# Designing a nanobody against SdpR

The target was SdpR, a transcriptional repressor from Planctomycetota; the sequence used may represent just one domain. Its site centered on a helix that mixes greasy and polar side chains, flanked by an acidic loop and a neighboring helix.

Target sequence: MAEPSRTPEIECAVFLKALGDPLRLQIVRGLQSGPLSVSDIALSLDQEIGVVSHHLRVLFHAHVVTTQRDGKFIYYSLSEDLLNPRTRKQLLDFGCCKLDIGPMTTH

Starting nanobody, 119 residues: QVQLQESGGGLVQAGGSLRLSCAASGTTISDKAMGWYRQAPGKQREWVAGIFSNGSTEYADFVKGRFTISRDNAKNTVFLQMNSLKPEDTAVYYCNRGGGGLLSGGFPWGKGTQVTVSS

The two are predicted to dock like this:
Amino acid sequence: MAEPSRTPEIECAVFLKALGDPLRLQIVRGLQSGPLSVSDIALSLDQEIGVVSHHLRVLFHAHVVTTQRDGKFIYYSLSEDLLNPRTRKQLLDFGCCKLDIGPMTTH
Amino acid sequence: QVQLQESGGGLVQAGGSLRLSCAASGTTISDKAMGWYRQAPGKQREWVAGIFSNGSTEYADFVKGRFTISRDNAKNTVFLQMNSLKPEDTAVYYCNRGGGGLLSGGFPWGKGTQVTVSS
Repeated sequence: MAEPSRTPEIECAVFLKALGDPLRLQIVRGLQSGPLSVSDIALSLDQEIGVVSHHLRVLFHAHVVTTQRDGKFIYYSLSEDLLNPRTRKQLLDFGCCKLDIGPMTTH
Repeated sequence: QVQLQESGGGLVQAGGSLRLSCAASGTTISDKAMGWYRQAPGKQREWVAGIFSNGSTEYADFVKGRFTISRDNAKNTVFLQMNSLKPEDTAVYYCNRGGGGLLSGGFPWGKGTQVTVSS
């Protein structure tokens, strides 16, 4: 079969692997509130920019995030395909599966 | 109460230098990620420099080589040394604490300190 992408388990596994890291999950949860630059994420998580940039590249290649340049900075956002306007922002809809990553936490 | 107080701003001629200070009360900023930001009138606040818990530093490209972030943990204070200032550096400068995670809703901002660079 030349079309394995039609298997829900395979599609879901791709997204779960991309989210299967503590830092990547924290990044995704932060992006639920809006776009962020690498520098914003790095400082907020107290992680080196190179480490954060690597994790963002993993999320980008899995189509979890998209980029937009705004002047001097590149901003990352959750892919619009993942956000269901009918549900809370905590529910990510990959088409093949849905993941509830919990409510946003404030201090 | 947690408060951040920025100081050291002022009016300076292009090519001059200023040293900004960020003192904290009600919380420690020792061994915490800290950042400097700036906001010009009608523009969004933008990141300028950061110092991470391990002591490493990072800078926005537009200040690299001219600005230096540092801290004195004994004084619970972070500094921004600004050299070779340009009129484009005119803004209100703020410090802020990182390391609280992206979901914390952010650390409270101080009043900032005005930097004005005349041509």

All structures and binding effects here were computed, and none was tested by experiment. Numbering runs sequentially along each chain, not by an antibody scheme. Every edit was in the nanobody, and each mutant was compared with the parent, the best design up to that point.

## 1. S53G + L102G + L103T

S53 in CDR2 hydrogen-bonded to target D46. In CDR3, L102 packed against target G30, L36, I41 and S44, and L103 against target R29. The mutant was far inferior by the score and had no reliable pose. Losing a hydroxyl and much greasy surface together probably weakened two anchors.

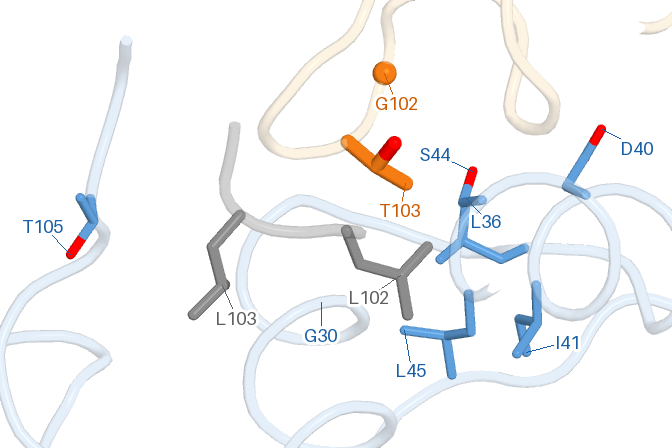
L102G and L103T overlaid on the parent's pose near target G30, L36 and S44, with old side chains gray, new ones orange and target residues blue. Throughout, dashed lines are the polar contacts of just the one model drawn; only those that persist from model to model count as bonds in the text.

## 2. A33V

A33 in CDR1 rested against target L43 and D46. Valine was predicted to impair binding severely, and no convincing complex formed. Its branched side chain probably needed more room than this spot allowed.

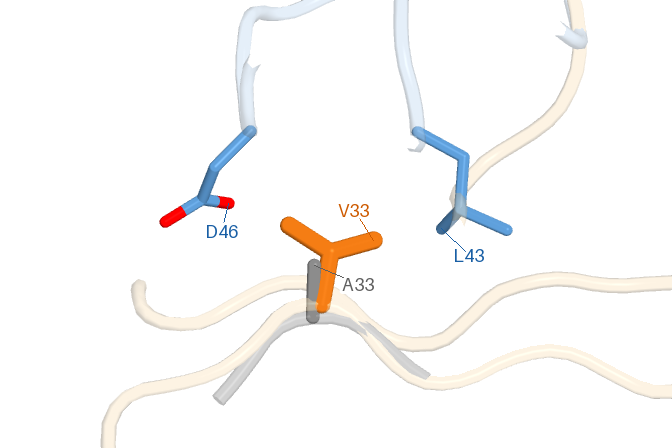
A33V overlaid on the parent's pose beside target L43 and D46.

## 3. E58K + G98Q + L102V

E58 in CDR2 lay against target I49, G98 in CDR3 grazed target L43 and S44, and L102 occupied the patch around target L36. This combination was inferior by the score, with an uncertain pose. Charge reversal, added bulk and shortened reach were all plausible causes.

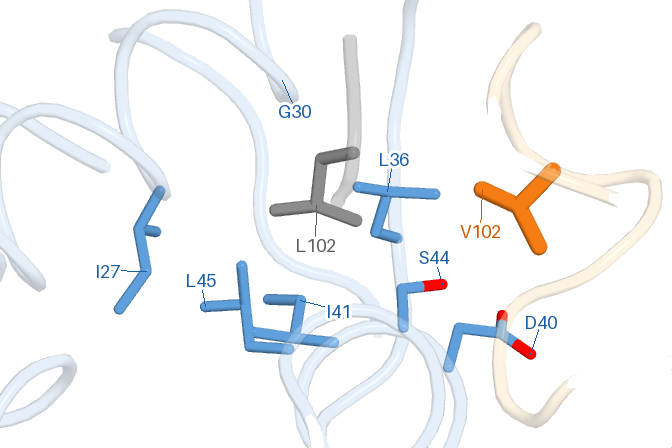
L102V overlaid on the parent's pose near target L36, I41 and L45.

## 4. G50A + S53A + E58R

In CDR2, G50 skimmed target L43, S53 bonded to target D46, and E58 touched target I49. Predicted binding fell sharply, and the model could not place the nanobody with confidence. Crowding at 50, the missing hydroxyl or the new positive charge could each have contributed.

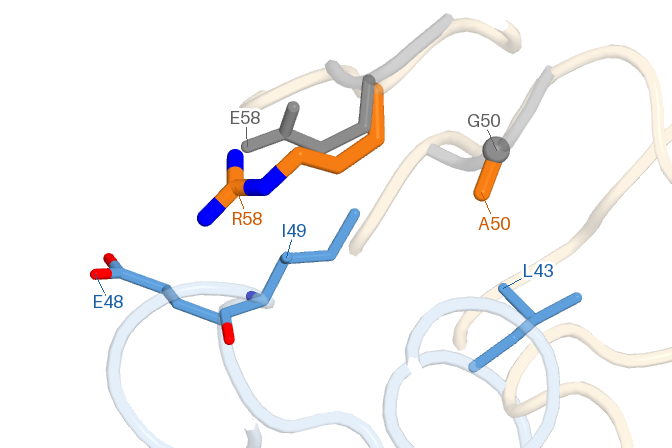
E58R and G50A overlaid on the parent's pose near target L43, E48 and I49.

## 5. E58Y + G101T

E58 packed against target I49, while G101 in CDR3 made no lasting contact. By the score, the mutant was much inferior, and its pose was unsettled. The ring may have fitted poorly, or threonine may have restricted the loop.

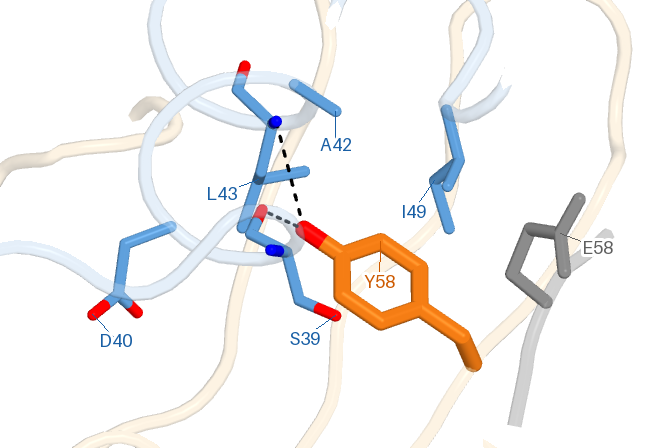
E58Y with target S39, L43 and I49.

## 6. G98L + G100S

G98 brushed target L43 and S44, and G100, also in CDR3, had no steady partner. The pair was predicted to impair binding greatly. With no dependable pose to inspect, the contacts offered no explanation.

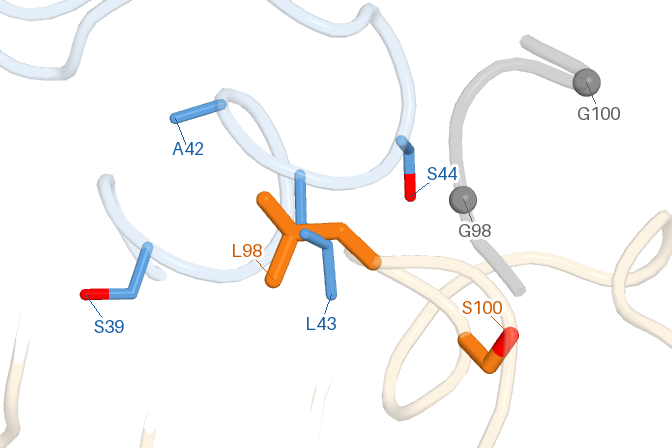
G98L and G100S overlaid on the parent's pose near target L43 and S44.

## 7. E58N + F107Y

E58 contacted target I49, whereas F107 in CDR3 had no consistent target contact. The mutant proved inferior by the score and lacked a trustworthy pose. Removing the acid may have mattered, but the added hydroxyl at 107 could not be excluded.

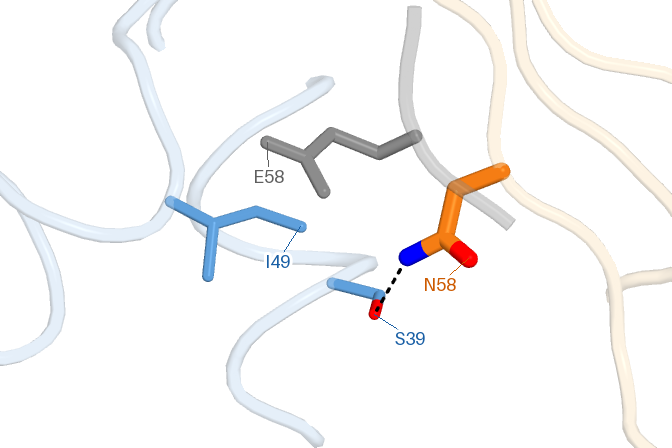
E58N with target S39 and I49.

## 8. E58D

This edit shortened the acid beside target I49 by one carbon. It was predicted to improve binding, and the mutant became the parent. D58 still packed against target I49, while binder F52 and S56 gained contact with target E48. The shorter side chain probably let CDR2 settle closer to the acidic loop.

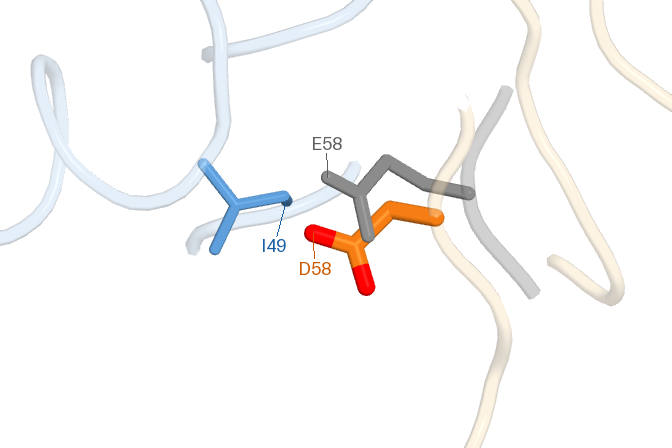
E58D beside target I49.

## 9. F52K

F52 in CDR2 spread across target A42, L43, D46, Q47 and E48. Lysine was far inferior by the score and yielded no credible pose. Although a positive charge might seem suited to these acids, it apparently could not replace the ring's broad packing surface.

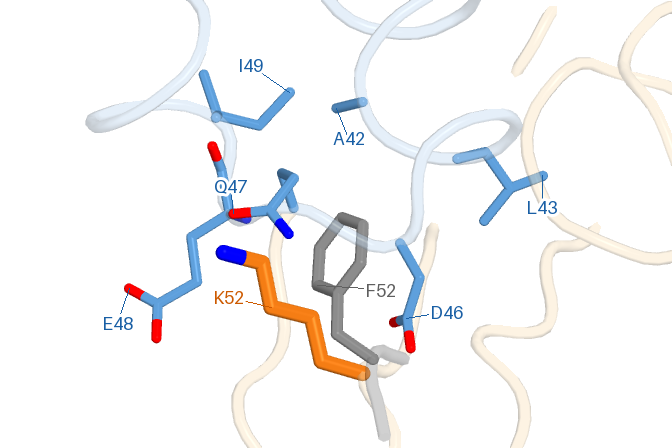
F52K overlaid on the parent's pose near target A42, L43, D46 and E48.

## 10. A33I + L103I

A33 sat against target L43 and D46, and L103 against target R29. A large loss of binding was predicted, with no well-defined pose. Isoleucine at 33 probably repeated the crowding inferred for valine, though L103I was not tested alone.

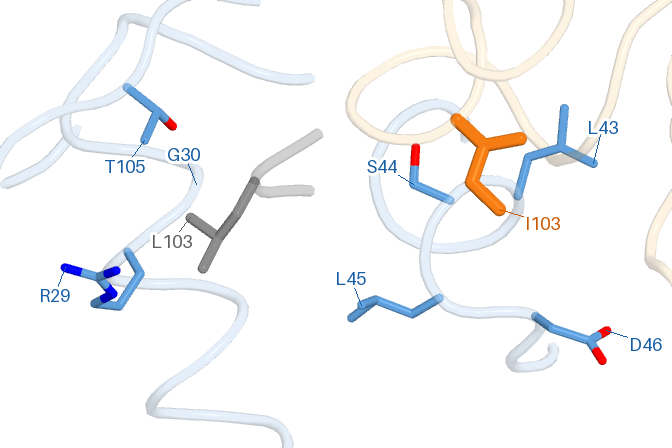
L103I overlaid on the parent's pose near target R29, G30 and T105.

## 11. G35R + L102F

G35 in CDR1 only grazed target L43, while L102 packed against target G30, L36, I41, S44 and L45. The mutant was inferior by the score. F102 kept those partners, and R35 packed against target L43 and hydrogen-bonded to target S44 and the D40 backbone. However, binder F52 and S56 lost target E48, suggesting that the added bulk disturbed CDR2's fit.

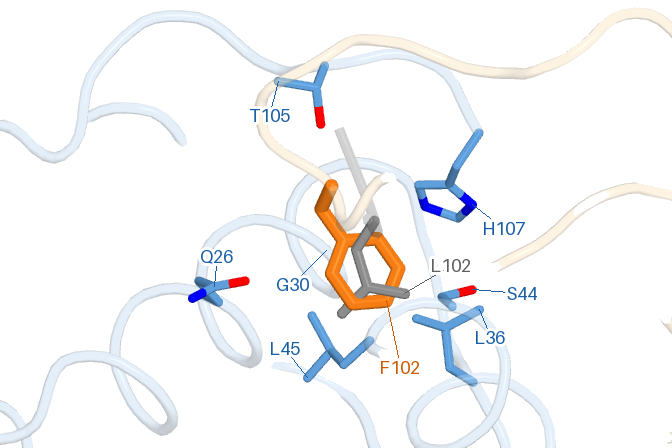
L102F with target G30, L36, S44 and L45.

## 12. A33G + L102I

A33 touched target L43 and D46, and L102 covered the patch around target L36. Predicted binding was essentially unchanged, so the parent stayed. The pose shifted: G33 made only slight contact, and I102 met target S33, L36 and M104. New hydrogen bonds from binder Y37 to target D40 and binder G98 to target S44 may have offset lost packing, including that on target E48.

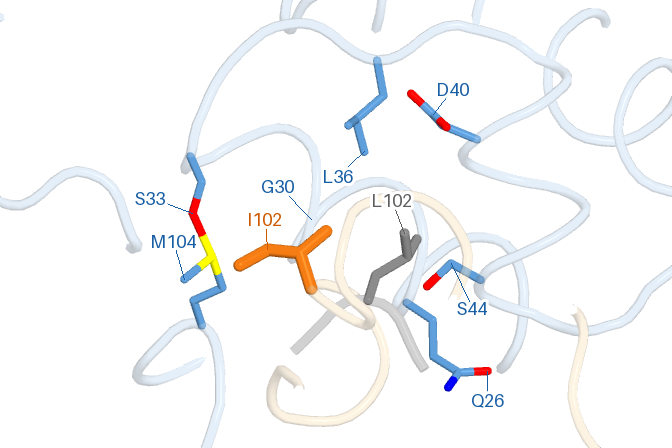
L102I with target S33, L36 and M104.

## 13. S56H + L103N

S56 in CDR2 lay against target E48, and L103 against target R29. This mutant was superior by the score and became the parent. H56 kept the contact with target E48, while N103 switched to target T105 and hydrogen-bonded to it. Either histidine's larger polar surface or the new bond could have supplied the gain.

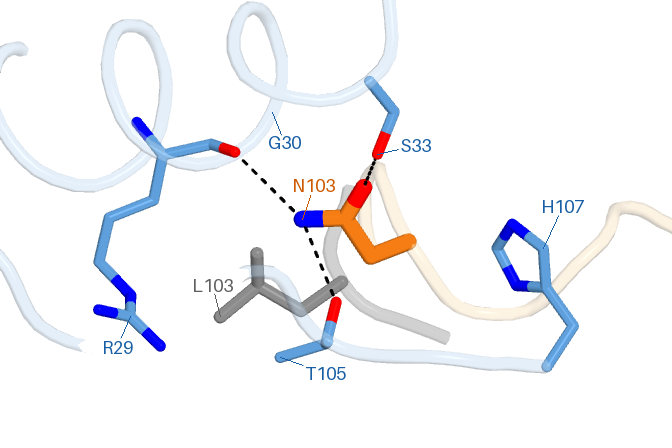
L103N with target R29, T105 and H107.

## 14. L102N + N103Y

L102 filled the patch around target L36, and N103 bonded to target T105. The edits were predicted to impair binding substantially. In a shifted pose, N102 barely reached the target, and Y103 took over target G30, L36, S44 and L45. Binder F52 and N54 lost target E48, and binder D58 lost its bond to the target I49 backbone. Replacing the greasy anchor with a polar residue probably forced a rearrangement that cost CDR2 its grip.

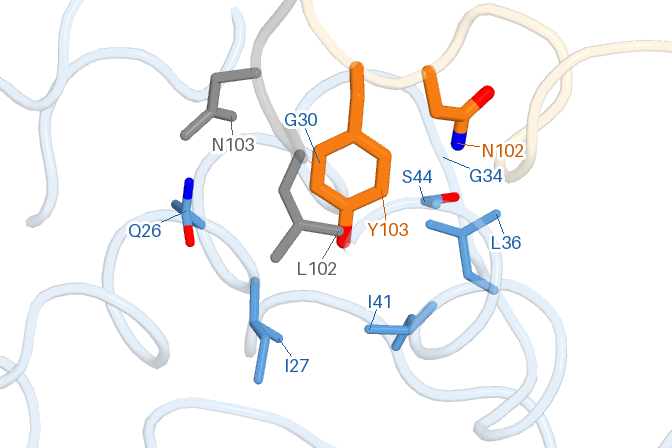
L102N and N103Y near target G30, L36 and S44, with the parent overlaid on the new pose.

## 15. G98P + G100L + N103Y

G98 skimmed target L43, G100 skimmed target S44, and N103 bonded to target T105. Together the edits were predicted to improve binding, giving a new parent.

L100 now packed against target G30, L36, I41, S44 and L45, the patch previously held by L102, and its backbone bonded to target S44. P98 met target D40 and L43, and Y103 lay against target Q26 and R29. Binder G99 and G101 lost backbone hydrogen bonds, but binder Y37 gained a bond to target D40 and binder R97 one to the target S44 backbone. Proline may have stiffened the loop, and leucine in the patch probably freed Y103 to pack elsewhere, unlike in mutant 14. No edit's share was isolated.

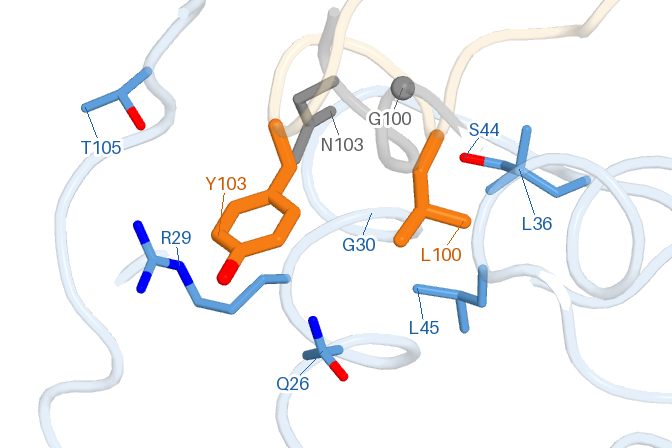
N103Y and G100L with target Q26, R29, L36 and L45.

## 16. G50F

G50 made only slight contact with target L43. Phenylalanine left the mutant far inferior by the score, without a reliable pose. The position probably had little room for a side chain, consistent with the earlier mutant carrying alanine there.

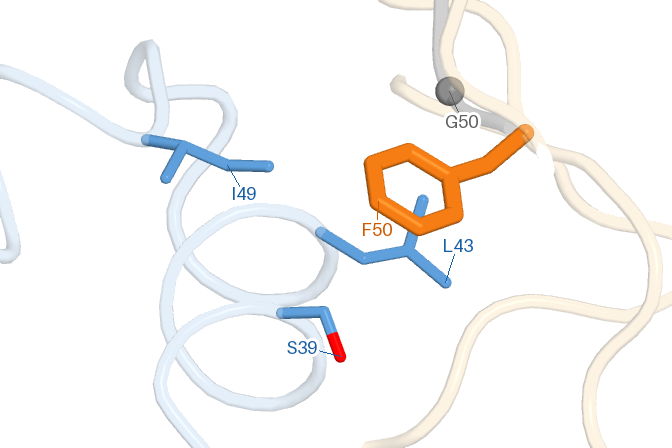
G50F with target S39, L43 and I49.

## 17. M34S + G101T

M34 in CDR1 grazed target L43, and G101 brushed target G30, S33 and L36. Binding was predicted to be impaired. S34 still grazed target L43, while T101 only brushed target T105. Despite backbone bonds gained elsewhere, binder L102 lost target S33, and binder Y37 lost its bond to target D40. Threonine may have reshaped CDR3, or removing the normally buried methionine may have loosened CDR1.

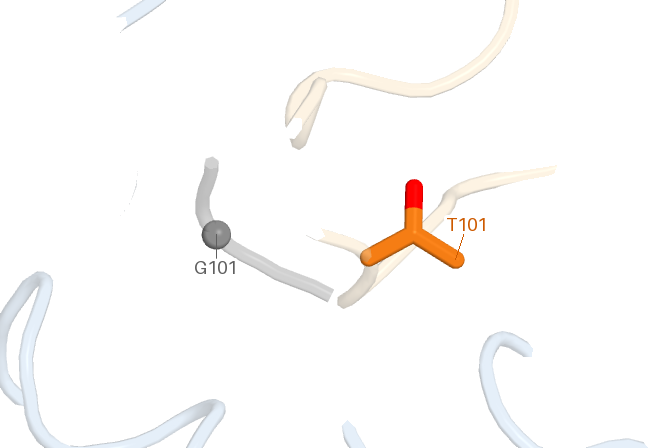
G101T with the parent overlaid on the new pose and no target residue close enough to draw.

## 18. G50D + S53I + N54S

In CDR2, G50 lay near target L43, S53 hydrogen-bonded to target D46, and N54 to target E48. The score placed this mutant far below the parent, and its pose was unresolved. The edits probably crowded position 50 while disrupting bonds to both acids.

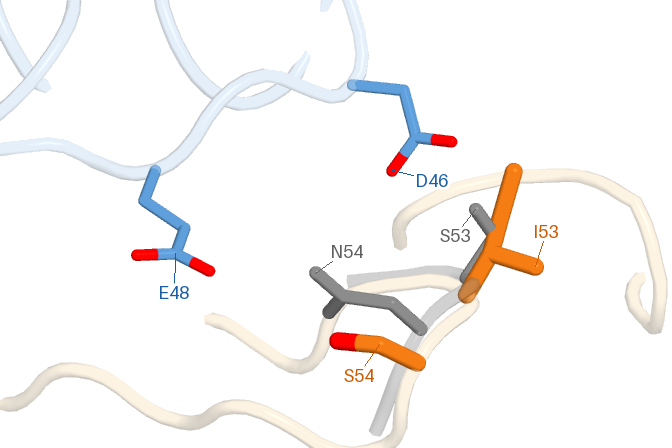
S53I and N54S overlaid on the parent's pose beside target D46 and E48.

## What the target wants from a binder

Mutant 15 was the best overall, carrying S56H + E58D + G98P + G100L + L103Y relative to the start. It was far superior to the starting design by the score, and its modeled interface was confident.

Final sequence: QVQLQESGGGLVQAGGSLRLSCAASGTTISDKAMGWYRQAPGKQREWVAGIFSNGHTDYADFVKGRFTISRDNAKNTVFLQMNSLKPEDTAVYYCNRPGLGLYSGGFPWGKGTQVTVSS

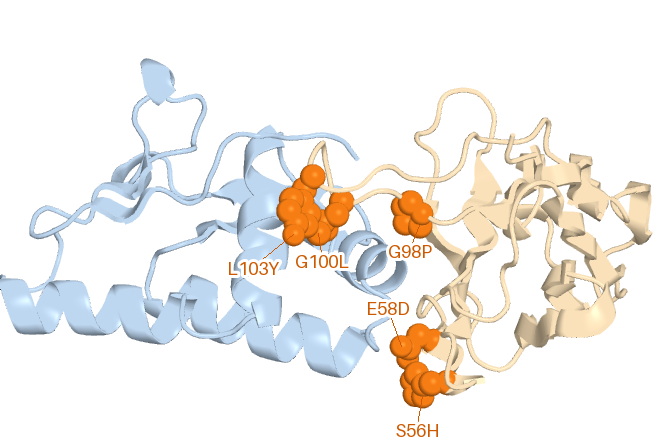
The final complex, with the target pale blue, the binder pale orange and side chains that differ from the start as orange spheres.

Along the target's acidic loop, the predictions favored a broad ring at binder position 52, hydrogen-bonding S53 and N54 facing target D46 and E48, and a short acid at 58 beside target I49. Binder H56 also suited this edge, though it arrived with another edit.

In CDR3, they favored a leucine in the patch around target L36, I41 and L45, supplied first by position 102 and finally by 100. The best loop combined it with P98 against target L43, L102 beside target S33, and Y103 against target Q26 and R29. The unedited framework added binder Y37 bonding to target D40, a salt bridge from binder E46 to target K72, and binder F62 packing against target F73.

The predictions argued against branched side chains at binder position 33, bulk at 50 and lysine at 52. Less certainly, since these edits came in groups, they disfavored replacing S53 or G101, putting a positive charge at 58, or making the leucine anchor tiny or polar. Above all, they favored keeping CDR2 seated on the acidic loop while CDR3 filled the greasy patch.